Target, Carrier domain-containing protein: MTNDDVRARVREFLAPQLNGQPLADSDDFFALGYVNSLFAMQLALFVEKEFAFALGPADMDFDNFRTVDGLVRLVTSRTAATA

Starting nanobody (VHH), numbered sequentially along the chain: QVQLVESGGALVQPGGSLRLSCAASGFTVSDYNMRWYRQAPGKEREWVAAIIGRPGYLTYEDSVKGRFTISRDDARNTVYLQMNSLKPEDTAVYYCAAGSEDDYYGYKSESSVDHWGQGTQVTVSS

Modelled complex:
């Protein structure tokens, strides 16, 4: 799975929260107020289910989860290691 | 009554390891952003690490990242700080604190802390 494929799936997941607002890949969507506590939990579950790996404590660095770039980096590092 | 009790502070040599505990009562740790702060002699108290929200997202001050690990044991209602590769500059009183769960970006500031522990002394010296 390419970085572009991962990015597209991540953006598809985020899209309902953005309500049509633009989001750069480096924008912190938690700090911008697009997400709530329920979504924060759903985000962690989405990553595990969509990309088929279990999140361990080392993966739970918040910087991984608050930008599109961070999520792509996390997913590619974990799926490349298993490839 | 809400209470946070830190323990595990000790004298250790540089390069050593130490694990701090923060036992909570009167509230559930997973309902809060649980944080560690530290205060060295003559300095302002500074943020060290946080575990944020029910998923347990982790964030660290740059100088401790890769050396310290925050964790949460929901069954014991306790938060931990595992400190490895300790340096003399890590010498401080370490405080456990609880802030609002919805505070995903204000966790570094003390202004959003609802509850403080009394602190535990960590000294890193040869």
């Amino acid at each position: 799975m390419t970085n572009d494929d991962v990015r597209a799936r991540v953006r598809e997941f985020l899209a309902p929260q953005l309500n049509g607002q633009p989001l750069a890949d480096s924008d912190d969507f938690f700090a911008l107020g697009y997400v709530n506590s329920l979504f924060a939990m759903q985000l962690a579950l989405f990553v595990e289910k969509e990309f088929a790996f279990a999140l361990g404590p080392a993966d739970m660095d918040f910087d991984n989860f608050r930008t599109v770039d961070g999520l792509v980096r996390l997913v590619t590092s974990r799926t490349a290691a298993t490839a | 009554q809400v209470q946070l009790v830190e323990s595990g502070g000790a004298l250790v040599q540089p390069g050593g390891s130490l694990r701090l505990s923060c036992a909570a009562s009167g509230f559930t740790v997973s309902d809060y952003n649980m944080r560690w702060y530290r205060q060295a002699p003559g300095k302002e108290r500074e943020w060290v690490a946080a575990i944020i929200g029910r998923p347990g997202y982790l964030t660290y001050e740059d100088s401790v990242k890769g050396r310290f690990t925050i964790s949460r044991d929901d069954a014991r209602n306790t938060v931990y700080l595992q400190m490895n590769s300790l340096k003399p500059e890590d010498t401080a009183v370490y405080y456990c604190a609880a802030g609002s769960e919805d505070d995903y970006y204000g966790y570094k500031s003390e202004s959003s802390v609802d509850h403080w522990g009394q602190g535990t002394q960590v000294t890193v010296s040869s």

All structures and effects on binding described here are computed, not measured, and rest on a structure prediction model's assessment of the interface.

## Variant 1: Y57M and Y104M

The binder's Tyr57, in CDR2, hydrogen-bonds to the backbone of target Ala40 and lies against Ala40, Met60, Phe62 and Phe65. Its Tyr104, in CDR3, meets target Phe30, Ser37, Ala40 and Phe62. What happens when both become methionine?

Result: The predicted effect is negative, and the starting design remains the reference, the best so far. The model cannot place this variant reliably. Flexible chains may suit this phenylalanine-rich surface less well than flat rings.

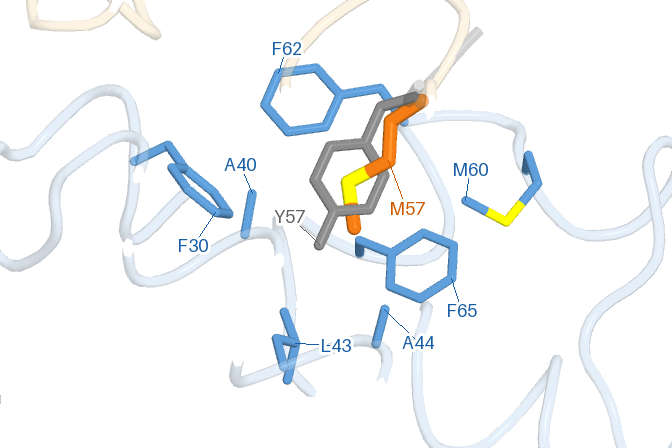
Y57M among target Ala40, Met60, Phe62 and Phe65, with the old side chain gray, the new one orange and target residues blue. Throughout, dashed lines are the polar contacts of just the one model drawn; the text counts only contacts that most of the models share.

## Variant 2: L58K

Leu58 in CDR2 forms backbone-to-backbone hydrogen bonds with target Met60 and Phe62, and also rests against Met60. How does lysine fare here?

Result: It is predicted to impair binding severely and is dropped. No dependable bound structure emerges. Lysine can form the same backbone bonds, so the contacts do not explain a loss this large.

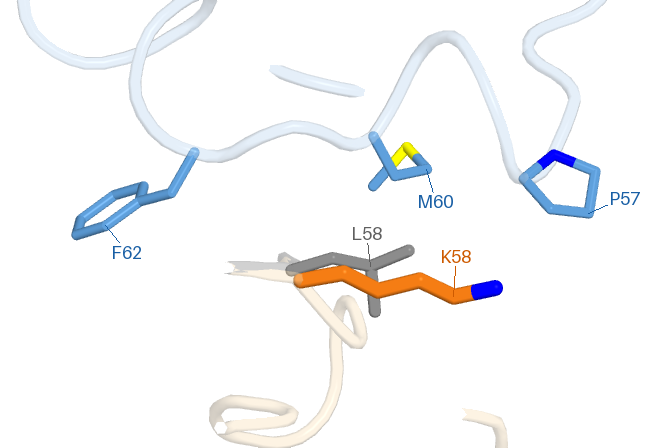
L58K overlaid on the reference pose, near target Pro57, Met60 and Phe62.

## Variant 3: L58R and Y105A

What if the same Leu58 becomes arginine while CDR3's Tyr105, which touches target Ala31, shrinks to alanine?

Result: The pair is predicted to improve binding and becomes the reference. Arg58 keeps the backbone bonds and touches target Pro57, Ala105 still reaches target Ala31, and binder Pro55 gains contact with target Ala40. A methyl group appears sufficient at 105, though this variant cannot separate the two changes.

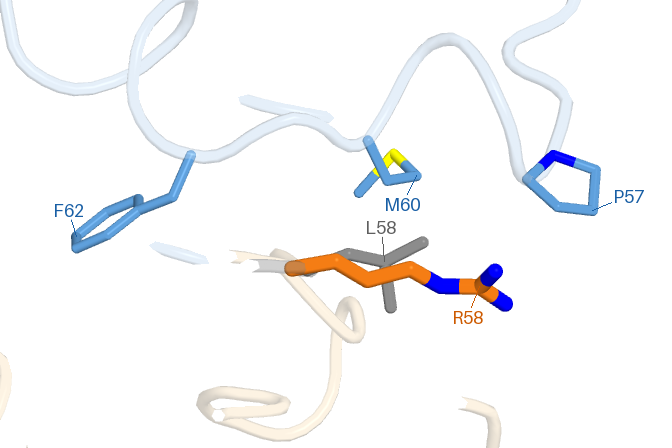
L58R beside target Pro57, Met60 and Phe62.

## Variant 4: Y57R and D102S

Binder Tyr57 sits among the target's Ala40, Met60, Phe62 and Phe65, while Asp102 in CDR3 hydrogen-bonds to target Ser37. What do arginine and serine do in their places?

Result: Binding is far less likely, by the model, and neither change is kept. The variant's placement is uncertain. A charge in a nonpolar patch is probably costly, and serine may be too short to replace the aspartate.

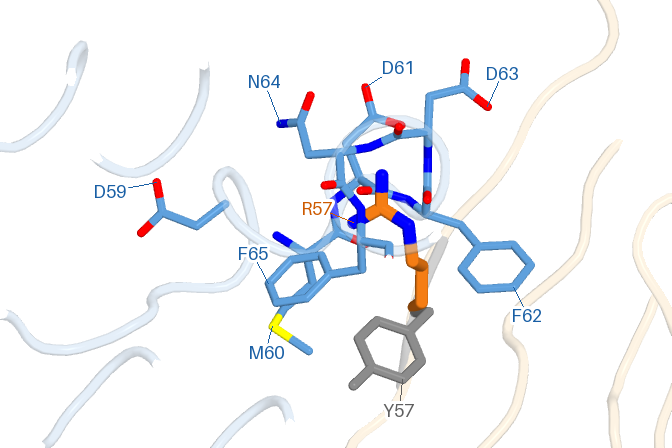
Y57R overlaid on the reference pose, near target Met60, Asp61, Phe62 and Phe65.

## Variant 5: Y57F

Phenylalanine is tyrosine without the hydroxyl. What follows when it replaces binder Tyr57, which hydrogen-bonds to the backbone of target Ala40?

Result: The change is computed to be favorable and joins the reference. The hydrogen bond is gone, but the ring stays against target Met60, Phe62 and Phe65. That bond may not have repaid the cost of taking a hydroxyl out of water.

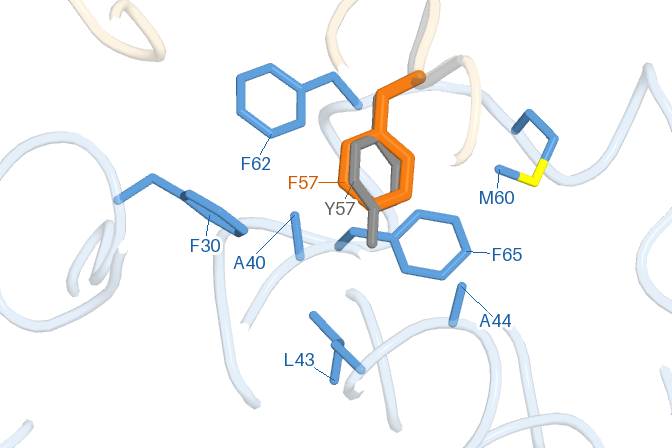
Y57F among target Ala40, Met60, Phe62 and Phe65.

## Variant 6: R54G, R58E and D102Y

In the binder, Arg54 of CDR2 leans on target Met41, Arg58 pairs with the target backbone, and Asp102 bonds to target Ser37. What comes of replacing all three?

Result: The predicted effect is strongly negative, so the reference stands. Glu58 keeps the backbone bonds, but Gly54 and Tyr102 only graze their partners. New contacts elsewhere, with target Asn36, Ser37 and Ala44, apparently do not compensate. Glutamate may also be unwelcome near target Asp61.

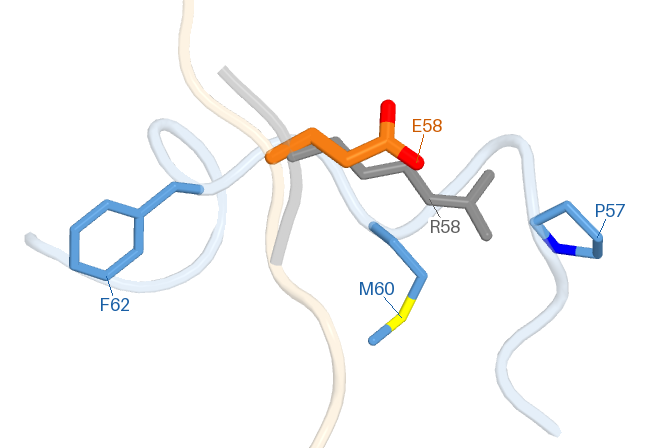
R58E beside target Pro57, Met60 and Phe62.

## Variant 7: P55R

Pro55 in CDR2 nestles against target Ala40 and Met41. How does a long, charged arginine compare?

Result: It is predicted to diminish binding and is set aside. Arg55 reaches target Ala44 and Met60 and forms a salt bridge with target Glu48. Proline's compact fit and its restraint on the loop may be worth more than that bridge.

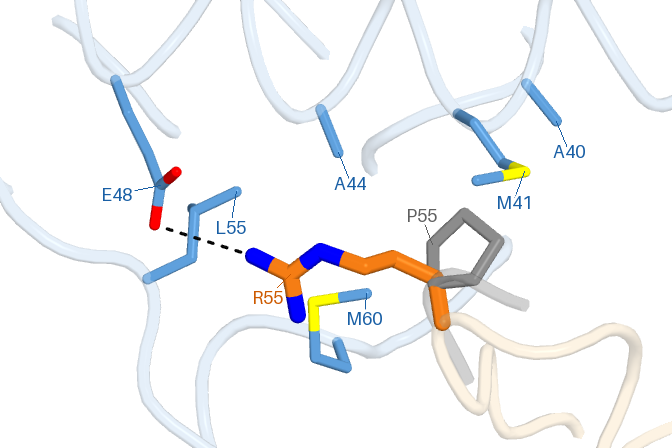
P55R with target Ala40, Met41, Ala44, Glu48 and Met60.

## Variant 8: G56P and E101M

Gly56 in CDR2 only brushes target Met60, and Glu101 in CDR3 hardly reaches target Ser37. What do proline and methionine bring?

Result: Together they are computed to be unfavorable, and the reference is unchanged. Met101 settles against target Ser37. Other binder residues gain contacts with target Phe30, Asn36 and Met60, while Tyr104 loses target Ala40. The contacts give no clear reason, though proline may strain a turn that suits glycine.

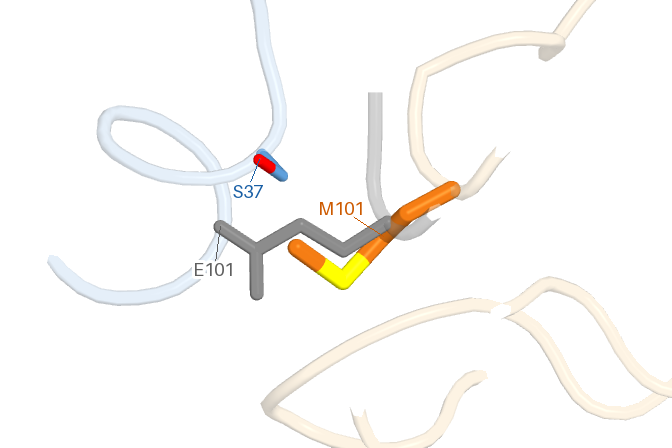
E101M next to target Ser37.

## Variant 9: G56T, E101D and Y104D

Binder Gly56 and Glu101 make only glancing contact, whereas Tyr104 covers target Phe30, Ser37, Ala40 and Phe62. What if the first becomes threonine and the others aspartate?

Result: The combination is predicted to impair binding greatly and is discarded. The model finds no convincing arrangement. Trading a ring for a charge beside two target phenylalanines is a plausible cause, but it is not tested alone.

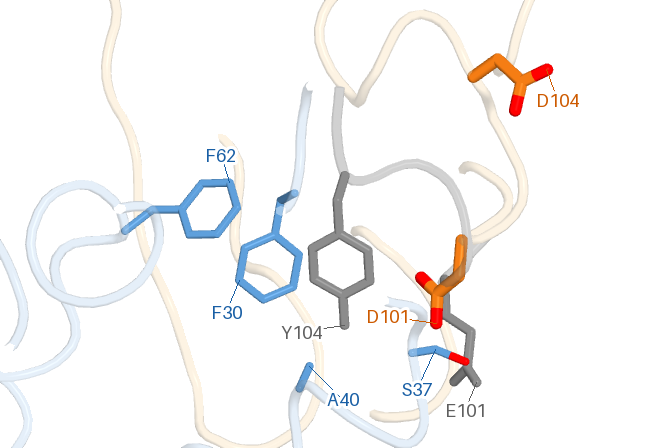
Y104D and E101D overlaid on the reference pose, near target Phe30, Ser37, Ala40 and Phe62.

## Variant 10: I52V, G56T and T59F

Within CDR2, Ile52 presses on target Phe62, Thr59 skims the same residue, and Gly56 skims target Met60. How does the design respond to less bulk at 52 and more at 56 and 59?

Result: By the model, it is much less likely to bind, and the reference holds. Its new contacts cannot be read with confidence. The larger residues might crowd or reshape the loop.

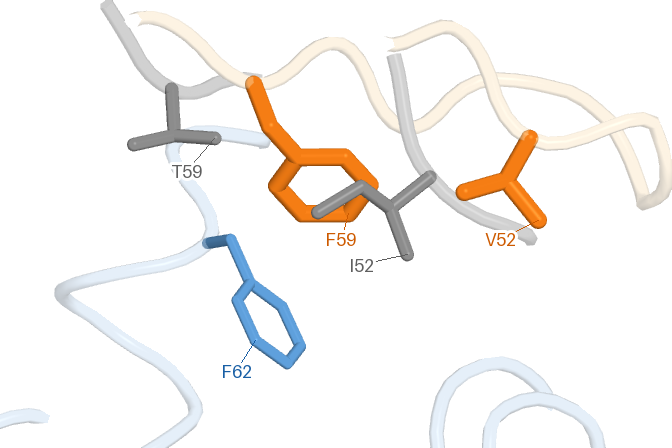
T59F and I52V around target Phe62.

## Variant 11: F57W, E101T and Y107W

Binder Phe57 contacts target Met60, Phe62 and Phe65. In CDR3, Glu101 grazes target Ser37, and Tyr107 touches target Phe62 and hydrogen-bonds to target Arg66. What is the effect of two tryptophans and a threonine?

Result: The predicted effect is negative, and none is retained. Trp57 extends to target Phe30 and Ala40, while binder Tyr104 loses Ala40 and Thr101 stays peripheral. Trp107 touches both partners without the hydrogen bond. That loss, or competition between rings for space, may be responsible.

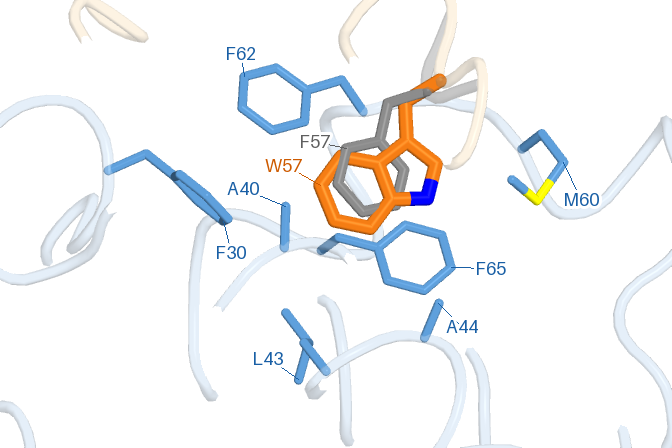
F57W among target Phe30, Ala40, Met60, Phe62 and Phe65.

## Variant 12: F57W, D102Q and Y104H

What if tryptophan at 57 instead comes with changes to binder Asp102, the partner of target Ser37, and binder Tyr104, which spans target Phe30, Ser37, Ala40 and Phe62?

Result: This set is computed to be highly unfavorable and is not adopted. Trp57 adds target Phe30, Ala40 and Leu43, but Gln102 loses the hydrogen bond and His104 keeps only target Phe30 and Ser37. Wider contact at 57 seemingly cannot offset a looser CDR3.

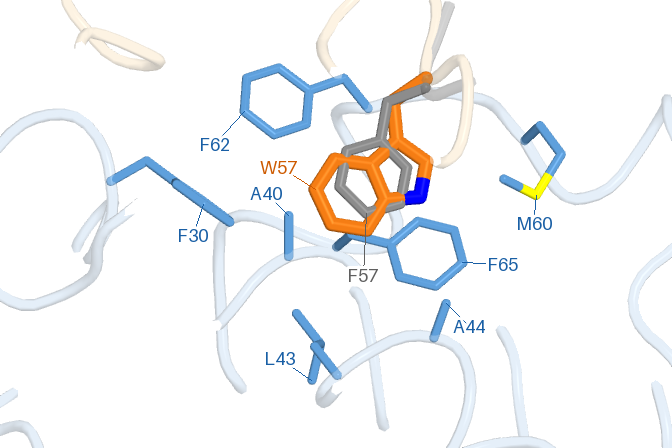
F57W with target Phe30, Ala40, Leu43 and Phe62.

## Variant 13: R58L

Binder Arg58 pairs with the backbone of target Met60 and Phe62. What happens on returning to leucine?

Result: Predicted binding is about the same, so arginine stays. Leu58 keeps both bonds and rests on target Met60, while Lys65 in the binder's framework loses its salt bridge to target Asp63. The tie hints that Y105A drove the gain in variant 3, although position 57 has changed since.

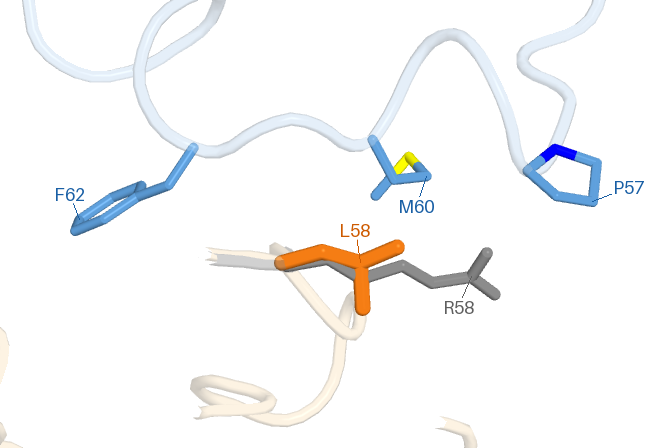
R58L beside target Pro57, Met60 and Phe62.

## Variant 14: F57I

The ring of binder Phe57 lies against target Met60, Phe62 and Phe65. How does isoleucine, also nonpolar, compare?

Result: This single change is predicted to diminish binding sharply, and Phe57 is kept. No trustworthy placement is found. Hydrophobicity alone seems insufficient, probably because a short, branched chain lacks the ring's reach and flat face.

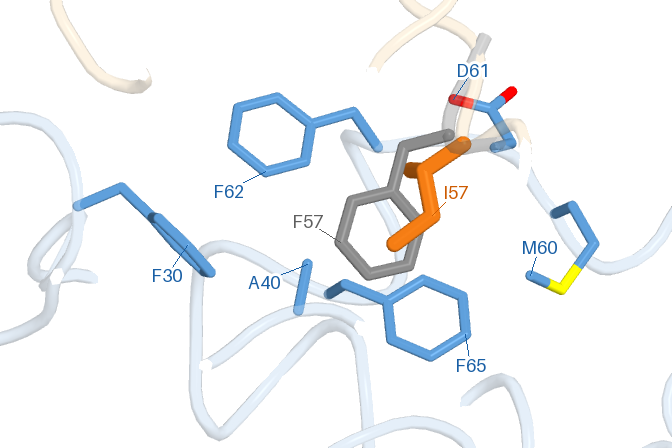
F57I among target Met60, Phe62 and Phe65.

## Variant 15: P55T, R58G and Y104L

Binder Pro55 meets target Ala40 and Met41, Arg58 bonds to the target backbone, and Tyr104 covers the patch around target Phe30 and Phe62. What do threonine, glycine and leucine do here?

Result: The predicted effect is heavily negative, leaving the reference in place. The bound structure is too uncertain to interpret. Removing proline and adding glycine may loosen CDR2, while leucine deprives CDR3 of an aromatic contact.

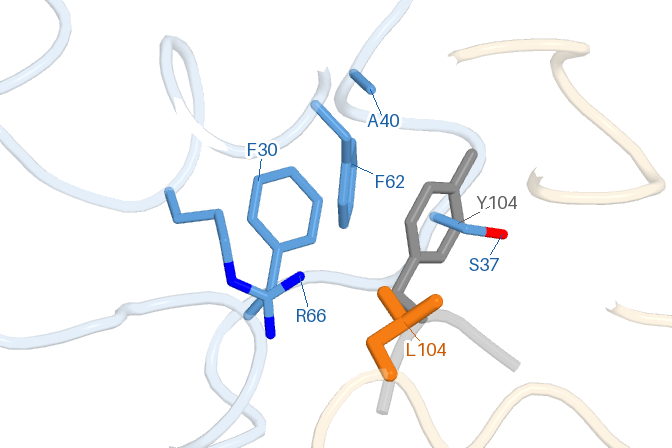
Y104L near target Phe30, Ser37, Ala40 and Phe62.

## Variant 16: R58V

Valine branches close to the main chain. What does it do to the backbone pairing of binder Arg58 with target Met60 and Phe62?

Result: The change is computed to be roughly neutral and is not carried forward. Both bonds persist, though binder Lys65 again loses its bridge to target Asp63. In this setting, position 58 appears to work mainly through its backbone.

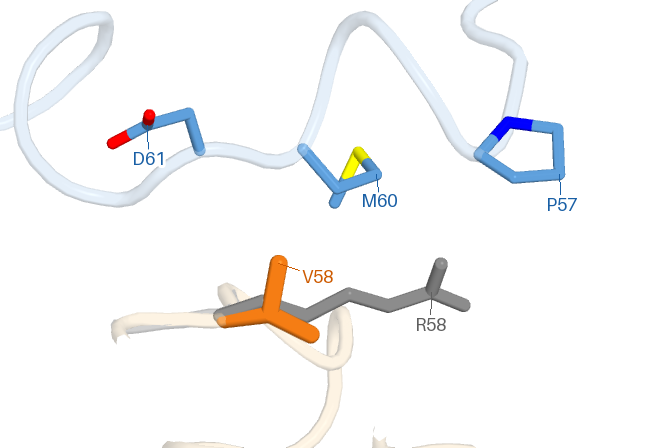
R58V beside target Pro57, Met60 and Asp61.

## Variant 17: I52L, R58K and E101I

Binder Ile52 touches target Phe62, Arg58 pairs with the target backbone, and Glu101 scarcely meets target Ser37. What follows from leucine, lysine and isoleucine at these sites?

Result: The trio is predicted to boost binding greatly and becomes the reference. Leu52 and Lys58 preserve the earlier contacts, Ile101 sits against target Ser37, and binder Tyr104 loses target Ala40. Replacing a charge with nonpolar contact at 101 may help, but Met101 makes a similar contact in the unfavorable variant 8, and no single change can take the credit.

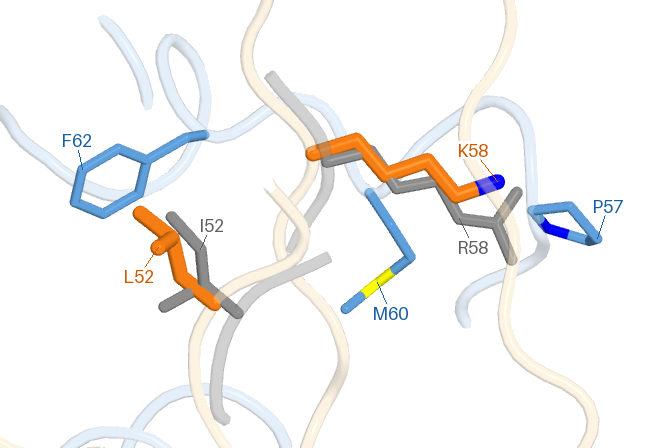
R58K and I52L with target Pro57, Met60 and Phe62.

## Variant 18: K58I

Binder Lys58 now supplies the backbone bonds to target Met60 and Phe62. What if it becomes isoleucine?

Result: The model sees essentially no change in binding, and lysine stays. The bridge from binder Lys65 to target Asp63 disappears, but the backbone bonds survive, which probably matters more.

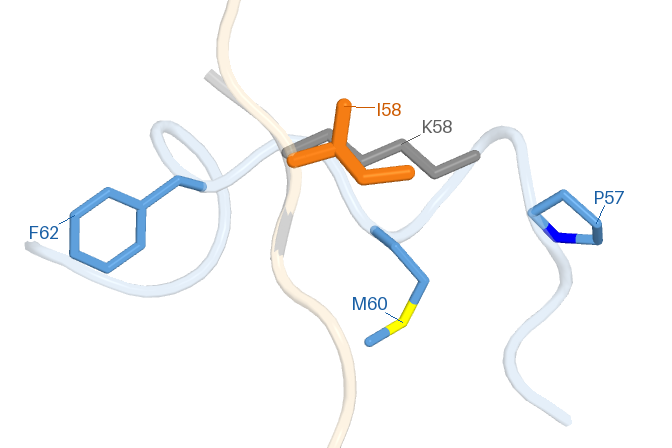
K58I beside target Pro57, Met60 and Phe62.

## Which design ranks highest?

Variant 17 does. It carries I52L, Y57F, L58K, E101I and Y105A and is, by the model, far more likely to bind than the start, with a confidently predicted interface.

Its sequence: QVQLVESGGALVQPGGSLRLSCAASGFTVSDYNMRWYRQAPGKEREWVAAILGRPGFKTYEDSVKGRFTISRDDARNTVYLQMNSLKPEDTAVYYCAAGSIDDYAGYKSESSVDHWGQGTQVTVSS

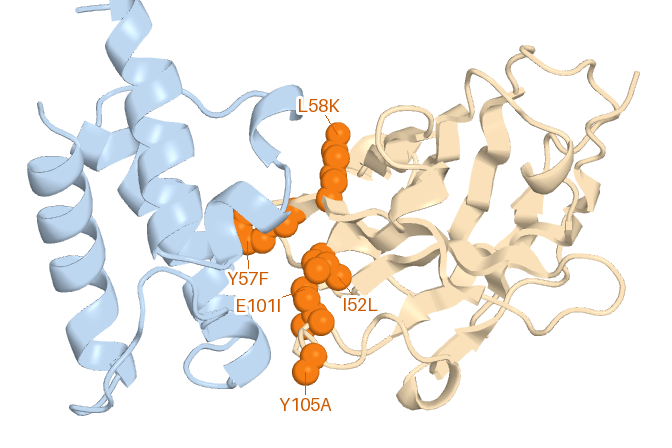
The whole final complex, with the target pale blue, the binder pale orange and side chains that differ from the start as orange spheres.

## What does this target want from a binder?

The predictions favor a CDR2 that fits the target's nonpolar Met60, Phe62 and Phe65. Phenylalanine at binder position 57 is the clearest preference, ranking above tyrosine and far above isoleucine. Around it, the best design has Leu52 against target Phe62, a compact Pro55 against target Ala40, Met41 and Ala44, and glycine at 56.

Binder position 58 pairs with the target backbone and accepts several side chains, but context matters: lysine is strongly unfavorable in the starting design yet present in the best. Framework Lys65 bridges to target Asp61 and Asp63, though the latter bridge appears dispensable.

In CDR3, the predictions favor Ile101 and a hydrogen-bonding Asp102 at target Ser37, an aromatic Tyr104 against target Phe30 and Phe62, a small Ala105 at target Ala31, and Tyr107 bonded to target Arg66. These preferences are less certain because they come from combined changes.

The predictions argue against removing the ring at binder position 57 or putting arginine at 55. Combinations that replace the binder's Gly56, Asp102 or Tyr104, or put tryptophan at 57, also rank lower, even when they add contacts.